The starting design is a 77-residue minibinder whose three helices lie against a mostly helical face of its target, a DUF2383 domain-containing protein from an unclassified Rhodanobacter.

Target sequence: MAPSLTDAICNPLIRRGIDLCRLYRHAARAVGEPGLRAVLDEDAQSLAVLVAELQHEVGLAGGTPRTHGSWRAALRCRMVDGMAHAATRRDHTWIHALAQDEAGLLRAFEHAIARLPAESARGLRRQLPRLRGIHLDMHDLDGAAQS

Starting design: MSSDERDDRLFEAFQAAAREYAAANPDQPLDRIPIAELLAIFRRVSRENGVEPDPDDLERFVEDVEAYRRFRLRRAR

Modelled complex:
């Protein structure tokens, strides 16, 4: 029997959400500006809610939701940390990396939604306001960091 | 063992393998190891520790290495 379409489409997105949440939490501890830390902590919390809601929906559909991220996320954290330490503007380096990875997740959600029947995509569509809110946060922070 | 401690151990195993590769291939120091070889190391470390990376995770790994190397090239000037 083939795996559920929900498991096959949603579990990679859940994994990416867990990985990105980890990166945001790491960045919040690494940046120096207190207002920036607060925004990044709030975004990490939004991602944790997104992950929990998708995990719940996979479970309700009879699937086995992914509960852990990839150790690749630890590599990503270490790579960005190294870049930030070598950079003139540490906080900007973190914002740029987060913006890149967040935009990738937003695109992955949009792509998955486009591939699913409307009923199957409903849970993913529910998360778009959260992802778009984080996307706007990164855009605003990236603009401020350039000044 | 916590998830963070396991991930740290896997990262250290990855670093050790990359250094071993560079030592065995003097014309390919750490910053010039072909991405295909780094990907092979990532897969091997994963599998030796009971983890099977999915295809998307492999794509993200490649993107991560590429981003790191672009940063390094800008700094080399």
């Amino acid at each position: 029997m083939a795996p559920s379409l929900t498991d096959a489409i949603c579990n990679p997105l859940i994994r990416r959400g867990i990985d990105l949440c980890r990166l945001y939490r790491h960045a919040a501890r690494a940046v120096g500006e207190p207002g920036l830390r607060a925004v990044l902590d709030e975004d990490a919390q939004s991602l944790a809610v997104l992950v929990a809601e998708l995990q719940h929906e996979v479970g309700l559909a009879g699937g086995t939701p992914r509960t852990h991220g990839s150790w690749r996320a630890a590599l990503r954290c270490r790579m960005v940390d190294g870049m930030a330490h070598a950079a003139t503007r540490r906080d900007h380096t973190w914002i740029h990396a987060l913006a890149q990875d967040e935009a990738g997740l937003l695109r992955a959600f949009e792509h998955a939604i486009a591939r699913l029947p409307a009923e199957s995509a409903r849970g993913l569509r529910r998360q778009l306001p959260r992802l778009r809110g984080i996307h706007l946060d990164m855009h605003d922070l990236d603009g401020a960091a350039q000044s | 063992m916590s998830s963070d401690e396991r991930d740290d151990r896997l990262f250290e195993a990855f670093q050790a393998a990359a250094r071993e590769y560079a030592a065995a291939n003097p014309d390919q120091p750490l910053d010039r190891i072909p991405i295909a070889e780094l990907l092979a190391i990532f897969r091997r470390v994963s599998r030796e520790n009971g983890v099977e990376p999915d295809p998307d995770d492999l794509e993200r790994f490649v993107e991560d290495v590429e981003a790191y190397r672009r940063f390094r090239l800008r700094r080399a000037r």

All structures and outcomes here are computational predictions, and none has been measured experimentally.

The binder's Leu10, Phe11, Phe14, Phe42, Val45 and Phe61 cover a hydrophobic patch formed by the target's Trp71 and Leu75. Around it, binder aspartates pair with the target's Arg15, Arg16, Arg22, Arg66, Arg72, Arg76 and Arg78. The far end of binder helix 3 reaches the target's Met79, Met83 and Ala86. Each round mutates the best design so far, called the parent sequence.

Round 1 makes F42I in helix 2, where the binder's Phe42 rests against the target's Trp71, Arg72 and Leu75. The modelled interaction gets much weaker. Ile42 reaches only Trp71, the binder's Val45 and Ser46 both lose hold of that tryptophan, and its Asp54 loses a salt bridge to the target's Arg66. A branched side chain in place of a flat ring probably disturbs how helix 2 sits on Trp71.

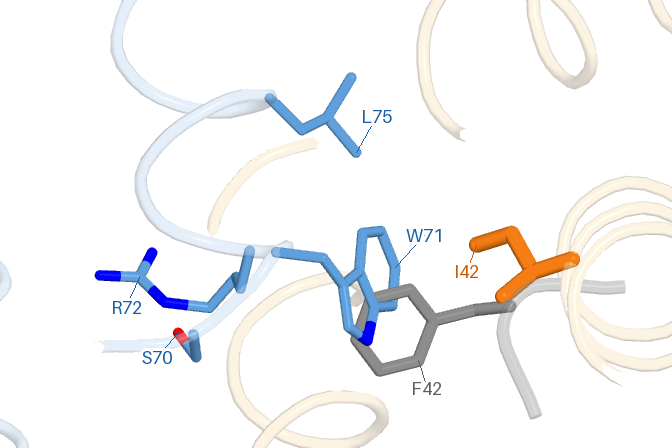
F42I beside the target's Ser70, Trp71, Arg72 and Leu75, with the old side chain gray, the new one orange and target residues blue. Each close-up shows one of several predicted models, with close polar atoms joined by dashes; only those that persist from model to model count as bonds in the text.

Round 2 tries R60Q. The binder's Arg60, in helix 3, lies against the target's Arg16 and Arg72, with its positive charge close to that of Arg16. Predicted affinity increases, and this becomes the parent sequence. Gln60 keeps both contacts and forms hydrogen bonds to the target's Arg15 and Arg72. The likely benefit is that a neutral amide removes the repulsion and can accept hydrogen bonds from the surrounding arginines.

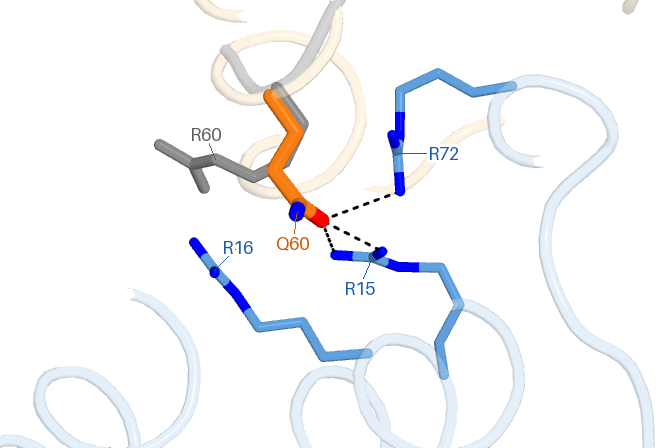
R60Q with the target's Arg15, Arg16 and Arg72.

Round 3 adds a hydroxyl, through F42Y, to the binder ring that touches the target's Trp71, Arg72 and Leu75. The result is level by the score, so the parent sequence stays. Tyr42 keeps all three contacts and gains a hydrogen bond to the target's Ser70, which may only repay the cost of taking the hydroxyl out of water.

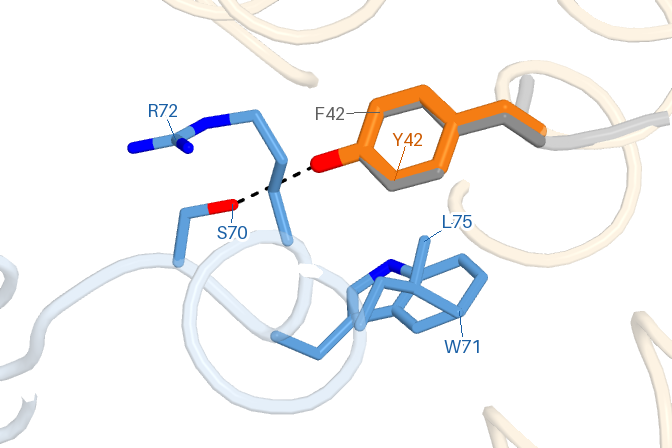
F42Y with the target's Ser70, Trp71, Arg72 and Leu75.

Round 4 combines L10R/Q60H. The binder's Leu10 sits against the target's Trp71, while Gln60 hydrogen-bonds to the target's Arg15 and Arg72 and touches Arg16. The variant is far inferior by the score. It cannot be placed reliably on the target, so there are no new contacts to interpret. A positive charge at a hydrophobic patch ringed by arginines is a plausible cause, but the loss of the glutamine could also contribute.

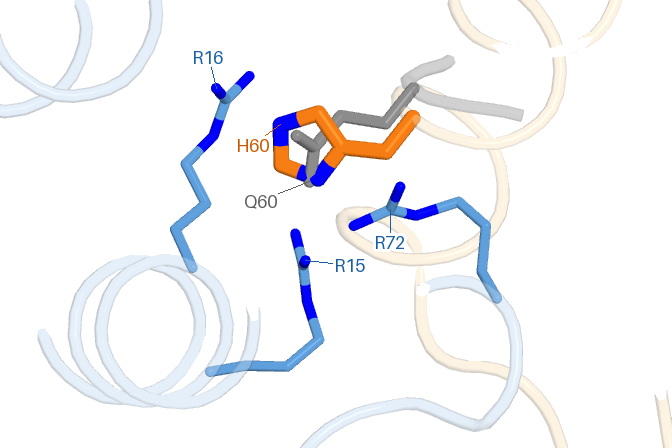
Q60H, with the variant laid onto the parent sequence's pose, beside the target's Arg15, Arg16 and Arg72.

Round 5 brings F11A/R72F. In helix 1, the binder's Phe11 contacts the target's Leu75 and Arg78, while the binder's own Arg72, in helix 3, has no steady partner on the target. The modelled interaction gets stronger, and both mutations join Gln60 in the parent sequence.

Ala11 still touches the target's Leu75 and Arg78 and adds Ala74. The binder's Asp8 switches its salt bridge from the target's Arg78 to Arg22, Glu12 takes over Arg78, and Asp4 settles against Arg22. At the other end, the new Phe72 covers the target's Met83 and Ala86, while the binder's Phe71 gives up Ala86. The smaller residue may let helix 1 sit closer, and the new ring may bury more hydrophobic surface, but their contributions cannot be separated.

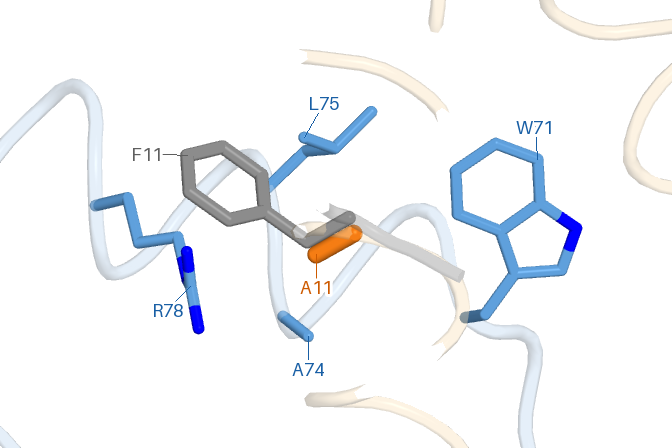
F11A with the target's Trp71, Ala74, Leu75 and Arg78.

Round 6 pairs R6E/F42H. The binder's Arg6 makes no lasting target contact, and Phe42 lies on the target's Trp71, Arg72 and Leu75. Predicted affinity is about the same, and neither mutation is kept. Glu6 also finds no partner, and His42 touches only Trp71. The binder's Gln15 gains a contact with the target's Leu75, while its Arg75 no longer rests on the target's Ala86. Unlike isoleucine, histidine leaves the binder's Val45 and Ser46 on Trp71, which suggests that a flat ring matters more than reaching all three partners, although Glu6 could be masking a cost.

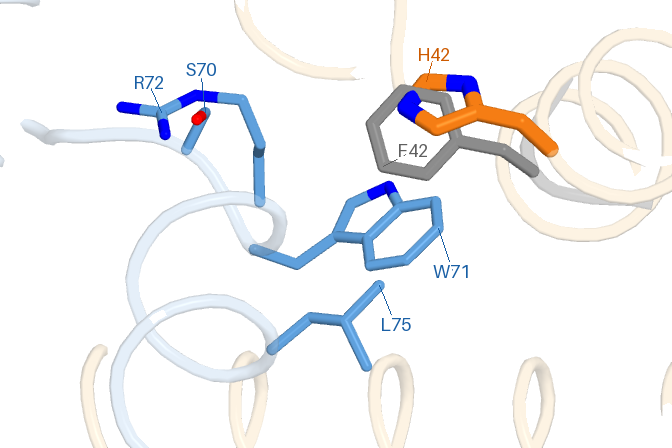
F42H with the target's Ser70, Trp71, Arg72 and Leu75.

In round 7, F42Y/Y68N changes the same central ring along with the binder's Tyr68, which lies across the target's Met79 and Met83. The modelled interaction holds steady, leaving the parent sequence in place. Tyr42 again keeps the ring's contacts and hydrogen-bonds to the target's Ser70. Asn68 still meets both methionines, though the binder's Phe71 slips off the target's Ala87. Position 68 apparently does not need a large ring.

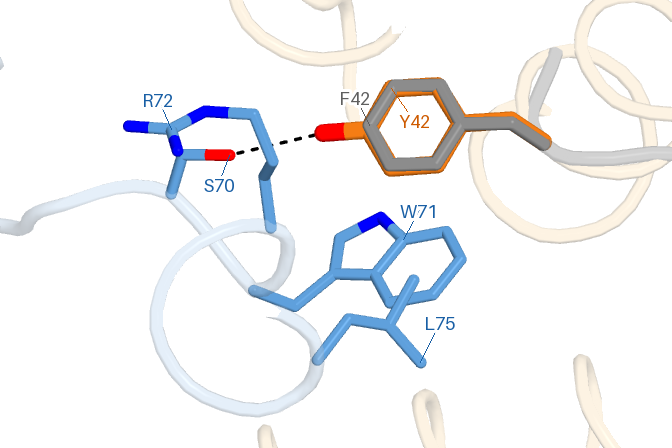
F42Y, made together with Y68N, beside the target's Ser70, Trp71, Arg72 and Leu75.

Round 8 tests F71Y, where the binder's Phe71 touches the target's Met83 and Ala87. The variant ties with the parent sequence by the score and is set aside. Tyr71 stays on Met83 and hydrogen-bonds to its backbone but loses Ala87, which looks like an even trade.

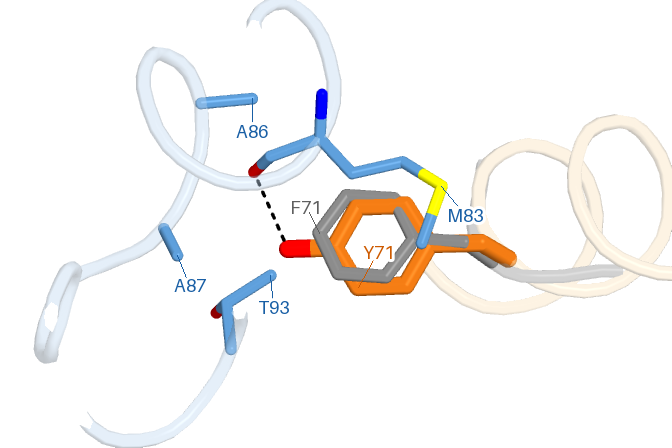
F71Y with the target's Met83, Ala86, Ala87 and Thr93.

Round 9 makes R75L. The binder's Arg75 leans on the target's Ala86 and donates a hydrogen bond to its backbone. Predicted affinity hardly moves, and the arginine stays. The leucine keeps the contact without the hydrogen bond, so that bond, at the edge of the interface, seems to be worth little.

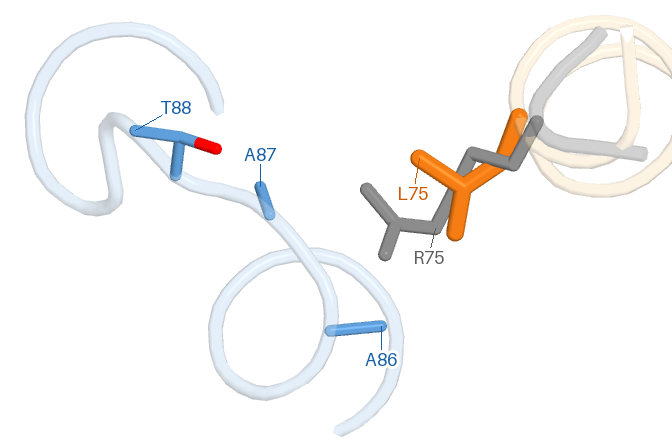
R75L with the target's Ala86, Ala87 and Thr88.

Round 10 introduces Q15V/S46F at two hydrogen-bonding positions: the binder's Gln15 bonds to the target's Arg78, and Ser46 to the target's Trp71. Predicted affinity decreases sharply. Val15 only grazes the target's Leu75, and Phe46 lies against Trp71 with no hydrogen bond. The binder's Asp4 and Asp7 lose their salt bridges to the target's Arg22, as Asp7 turns to the target's Ser70 and the Trp71 backbone and Asp8 regains Arg78. A bulky ring may crowd the tryptophan and displace helix 1, though either lost hydrogen bond could share the blame.

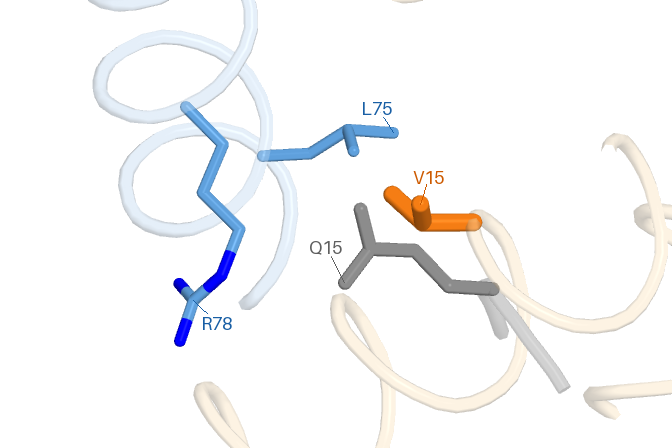
Q15V with the target's Leu75 and Arg78.

With E12D, round 11 shortens the binder's Glu12, which lies along the target's Arg78 and forms a salt bridge with it. There is no real change in the modelled interaction, and the mutation is dropped. Asp12 keeps the salt bridge and the binder's Asp8 also engages Arg78, while Ala11 loses the target's Ala74. The long, flexible arginine can probably adapt to either acid.

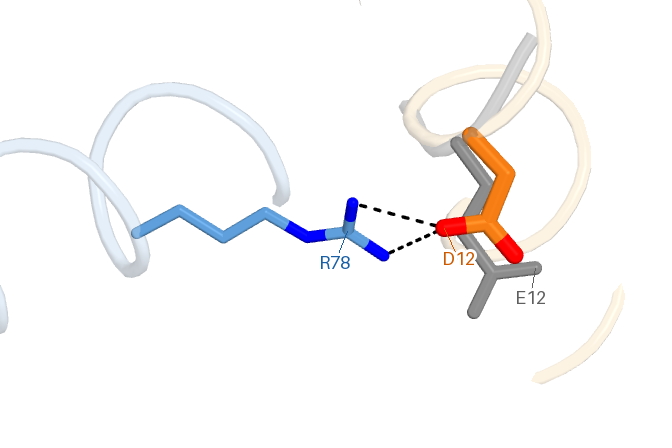
E12D with the target's Arg78.

Round 12 tries R6D/Y68L, replacing the binder's unpartnered Arg6 and the Tyr68 that covers the target's Met79 and Met83. By the score the pair matches the parent sequence, which is retained. Asp6 has no steady contact, and Leu68 touches both methionines. Their pliable side chains seem to accommodate quite different shapes.

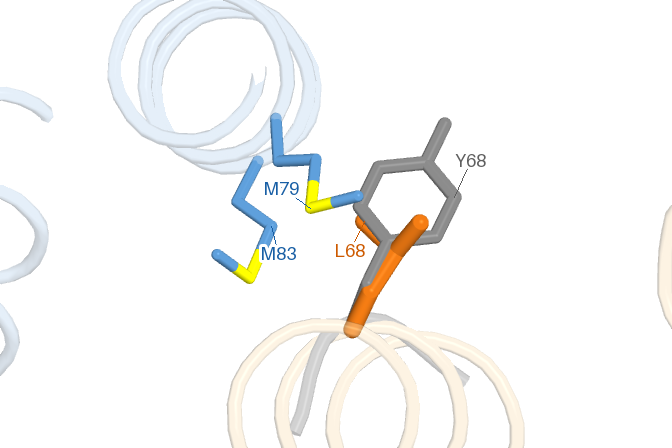
Y68L with the target's Met79 and Met83.

Round 13 applies R75M to the binder arginine that touches the target's Ala86 and bonds to its backbone. The modelled interaction is essentially unchanged, so methionine is not adopted. Like leucine, it preserves the contact alone, again suggesting that the charge and hydrogen bond are dispensable.

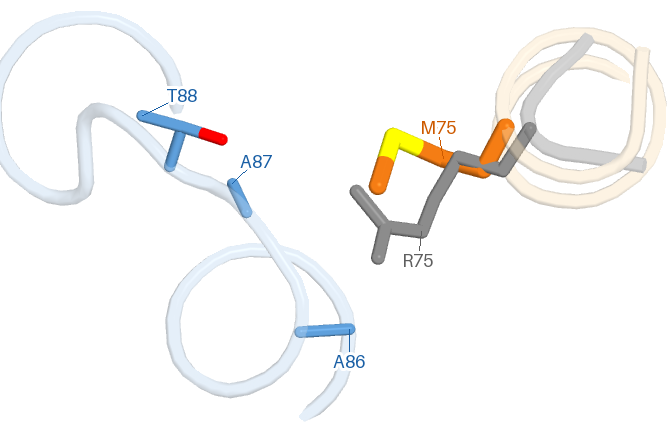
R75M with the target's Ala86, Ala87 and Thr88.

In round 14, A67L enlarges the binder's Ala67, which only brushes the target's Arg76 and Met83. Predicted affinity stays where it was, as does the parent sequence. Leu67 reaches the target's Gln100, and the binder's Asp54 lies closer against the target's Arg15. A leucine meeting a polar side chain probably buries too little hydrophobic surface to help.

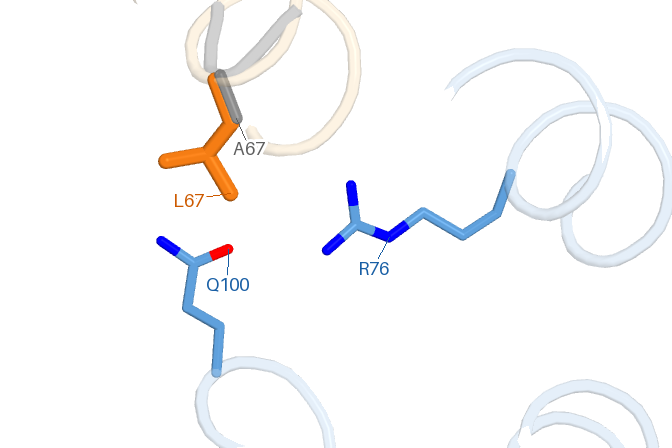
A67L with the target's Arg76 and Gln100.

Round 15 removes two charges with D4N/E12L. The binder's Asp4 forms salt bridges with the target's Arg22 and Arg25, and Glu12 forms one with Arg78. The variant comes out even by the score and is not carried forward. Asn4 and Leu12 still touch Arg22 and Arg78 respectively, but their salt bridges are gone, and the binder's Ala11 loses Arg78. These outer ion pairs may be too exposed to water to contribute much.

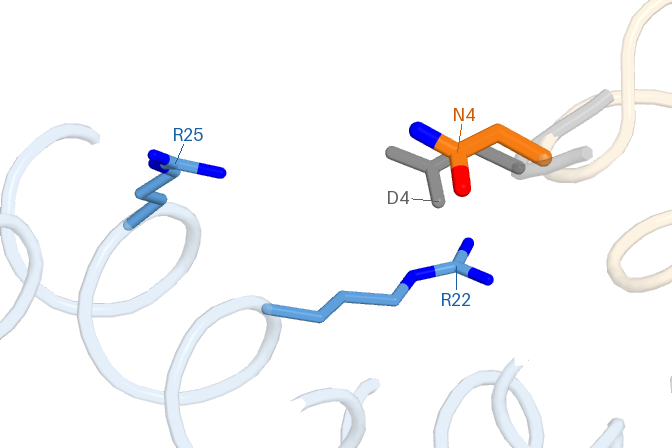
D4N with the target's Arg22 and Arg25.

Round 16 makes D4S alone, replacing the binder aspartate paired with the target's Arg22 and Arg25. Predicted affinity is again similar, and Asp4 remains. Ser4 scarcely reaches Arg22, but the binder's Asp7 and Asp8 also pair with that arginine, which may make a third acid redundant.

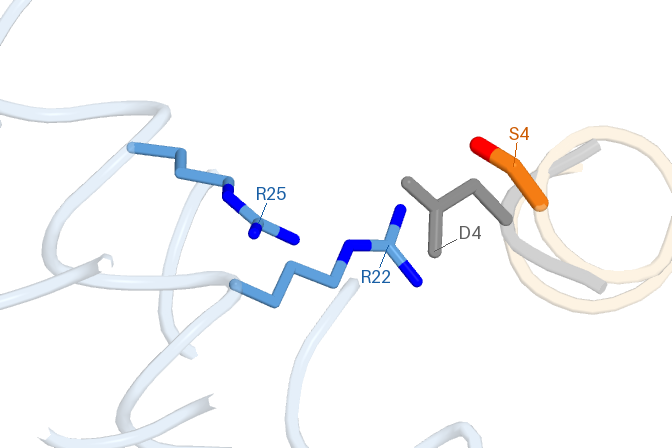
D4S with the target's Arg22 and Arg25.

Round 17 tests F72H, where the binder's Phe72 covers the target's Met83 and Ala86. The modelled interaction neither strengthens nor weakens appreciably, and phenylalanine is kept. His72 makes only a glancing contact with Met83, so the phenylalanine's packing appears unnecessary. This hints that round 5 owed more to Ala11, or to removing the binder's Arg72, though neither change is tested alone.

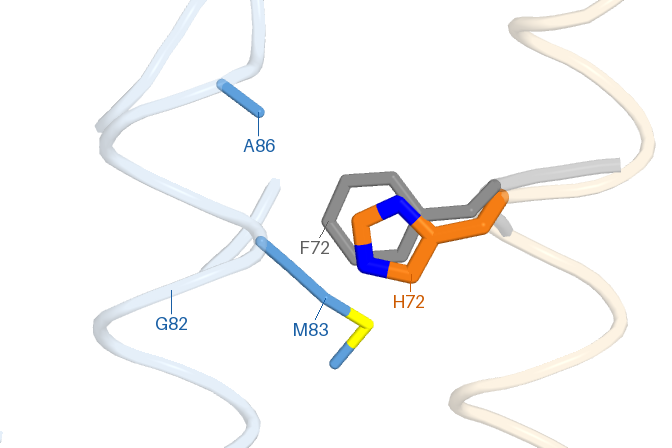
F72H with the target's Gly82, Met83 and Ala86.

Round 18 puts F42V in place of the binder ring on the target's Trp71, Arg72 and Leu75. Predicted affinity decreases. Val42 touches only Trp71, and the binder's Val45 and Ser46 come away from it, just as with isoleucine. The binder's Asp7 also leaves the target's Arg22 for Ser70 and the Trp71 backbone. Both β-branched residues thus disrupt contacts that the aromatic ones preserve, pointing to shape as the requirement. The contacts do not clearly explain why valine costs less than isoleucine, which was tried in an earlier parent sequence.

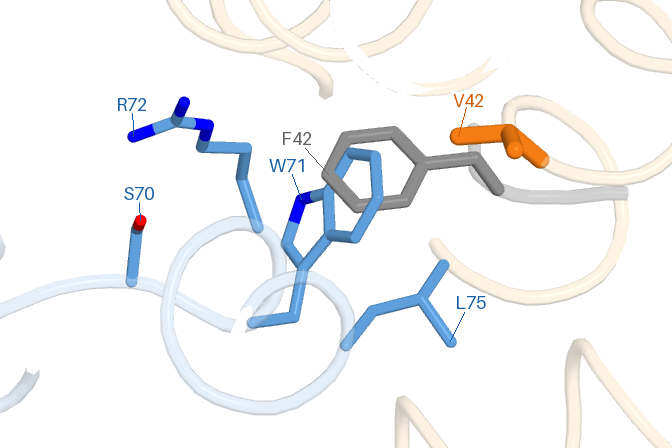
F42V with the target's Ser70, Trp71, Arg72 and Leu75.

Round 19 makes L10M, where the binder's Leu10 rests on the target's Trp71. The two designs are comparable by the score, and leucine stays. Met10 keeps the contact, as might be expected of a hydrophobic side chain of similar size.

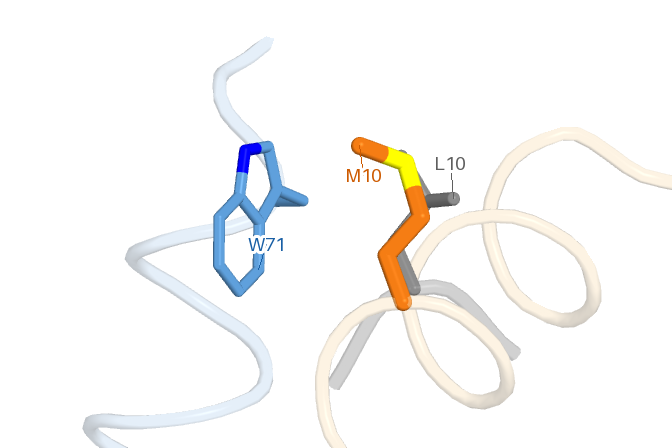
L10M with the target's Trp71.

The best design overall is the parent sequence from round 5, carrying F11A/R60Q/R72F. It is far superior to the starting design by the score, and its interface is predicted with confidence.

Final design: MSSDERDDRLAEAFQAAAREYAAANPDQPLDRIPIAELLAIFRRVSRENGVEPDPDDLEQFVEDVEAYRRFFLRRAR

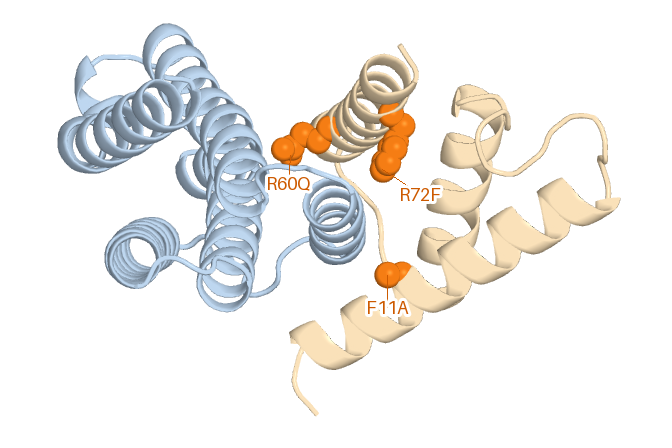
The whole final complex, with the target pale blue, the binder pale orange and the side chains that differ from the start as orange spheres.

Against this target, the predictions favor a close hydrophobic fit around its Trp71 and Leu75. Binder position 42 does best with a flat aromatic ring, and position 10 takes leucine or methionine. The binder's Phe14, Val45 and Phe61 complete this core, though they are never varied. The best design also has a small residue at 11 and hydrogen bonds from Gln15 and Ser46.

Around the core, the predictions favor acidic or neutral polar groups facing the target's arginines. Glutamine is preferred to arginine at binder position 60, and the untested Asp54, Asp56, Asp57 and Asp64 supply salt bridges to the target's Arg15, Arg16, Arg72 and Arg76. Binder positions 4, 6, 12, 67, 68, 71, 72 and 75 tolerate substitution, and extra contacts there bring no predicted gain by themselves. The main things to avoid are β-branched residues at 42 and a positive charge beside the target's Arg16. Arginine at 10, histidine at 60, valine at 15 and phenylalanine at 46 are also suspect, although each is seen only alongside another mutation.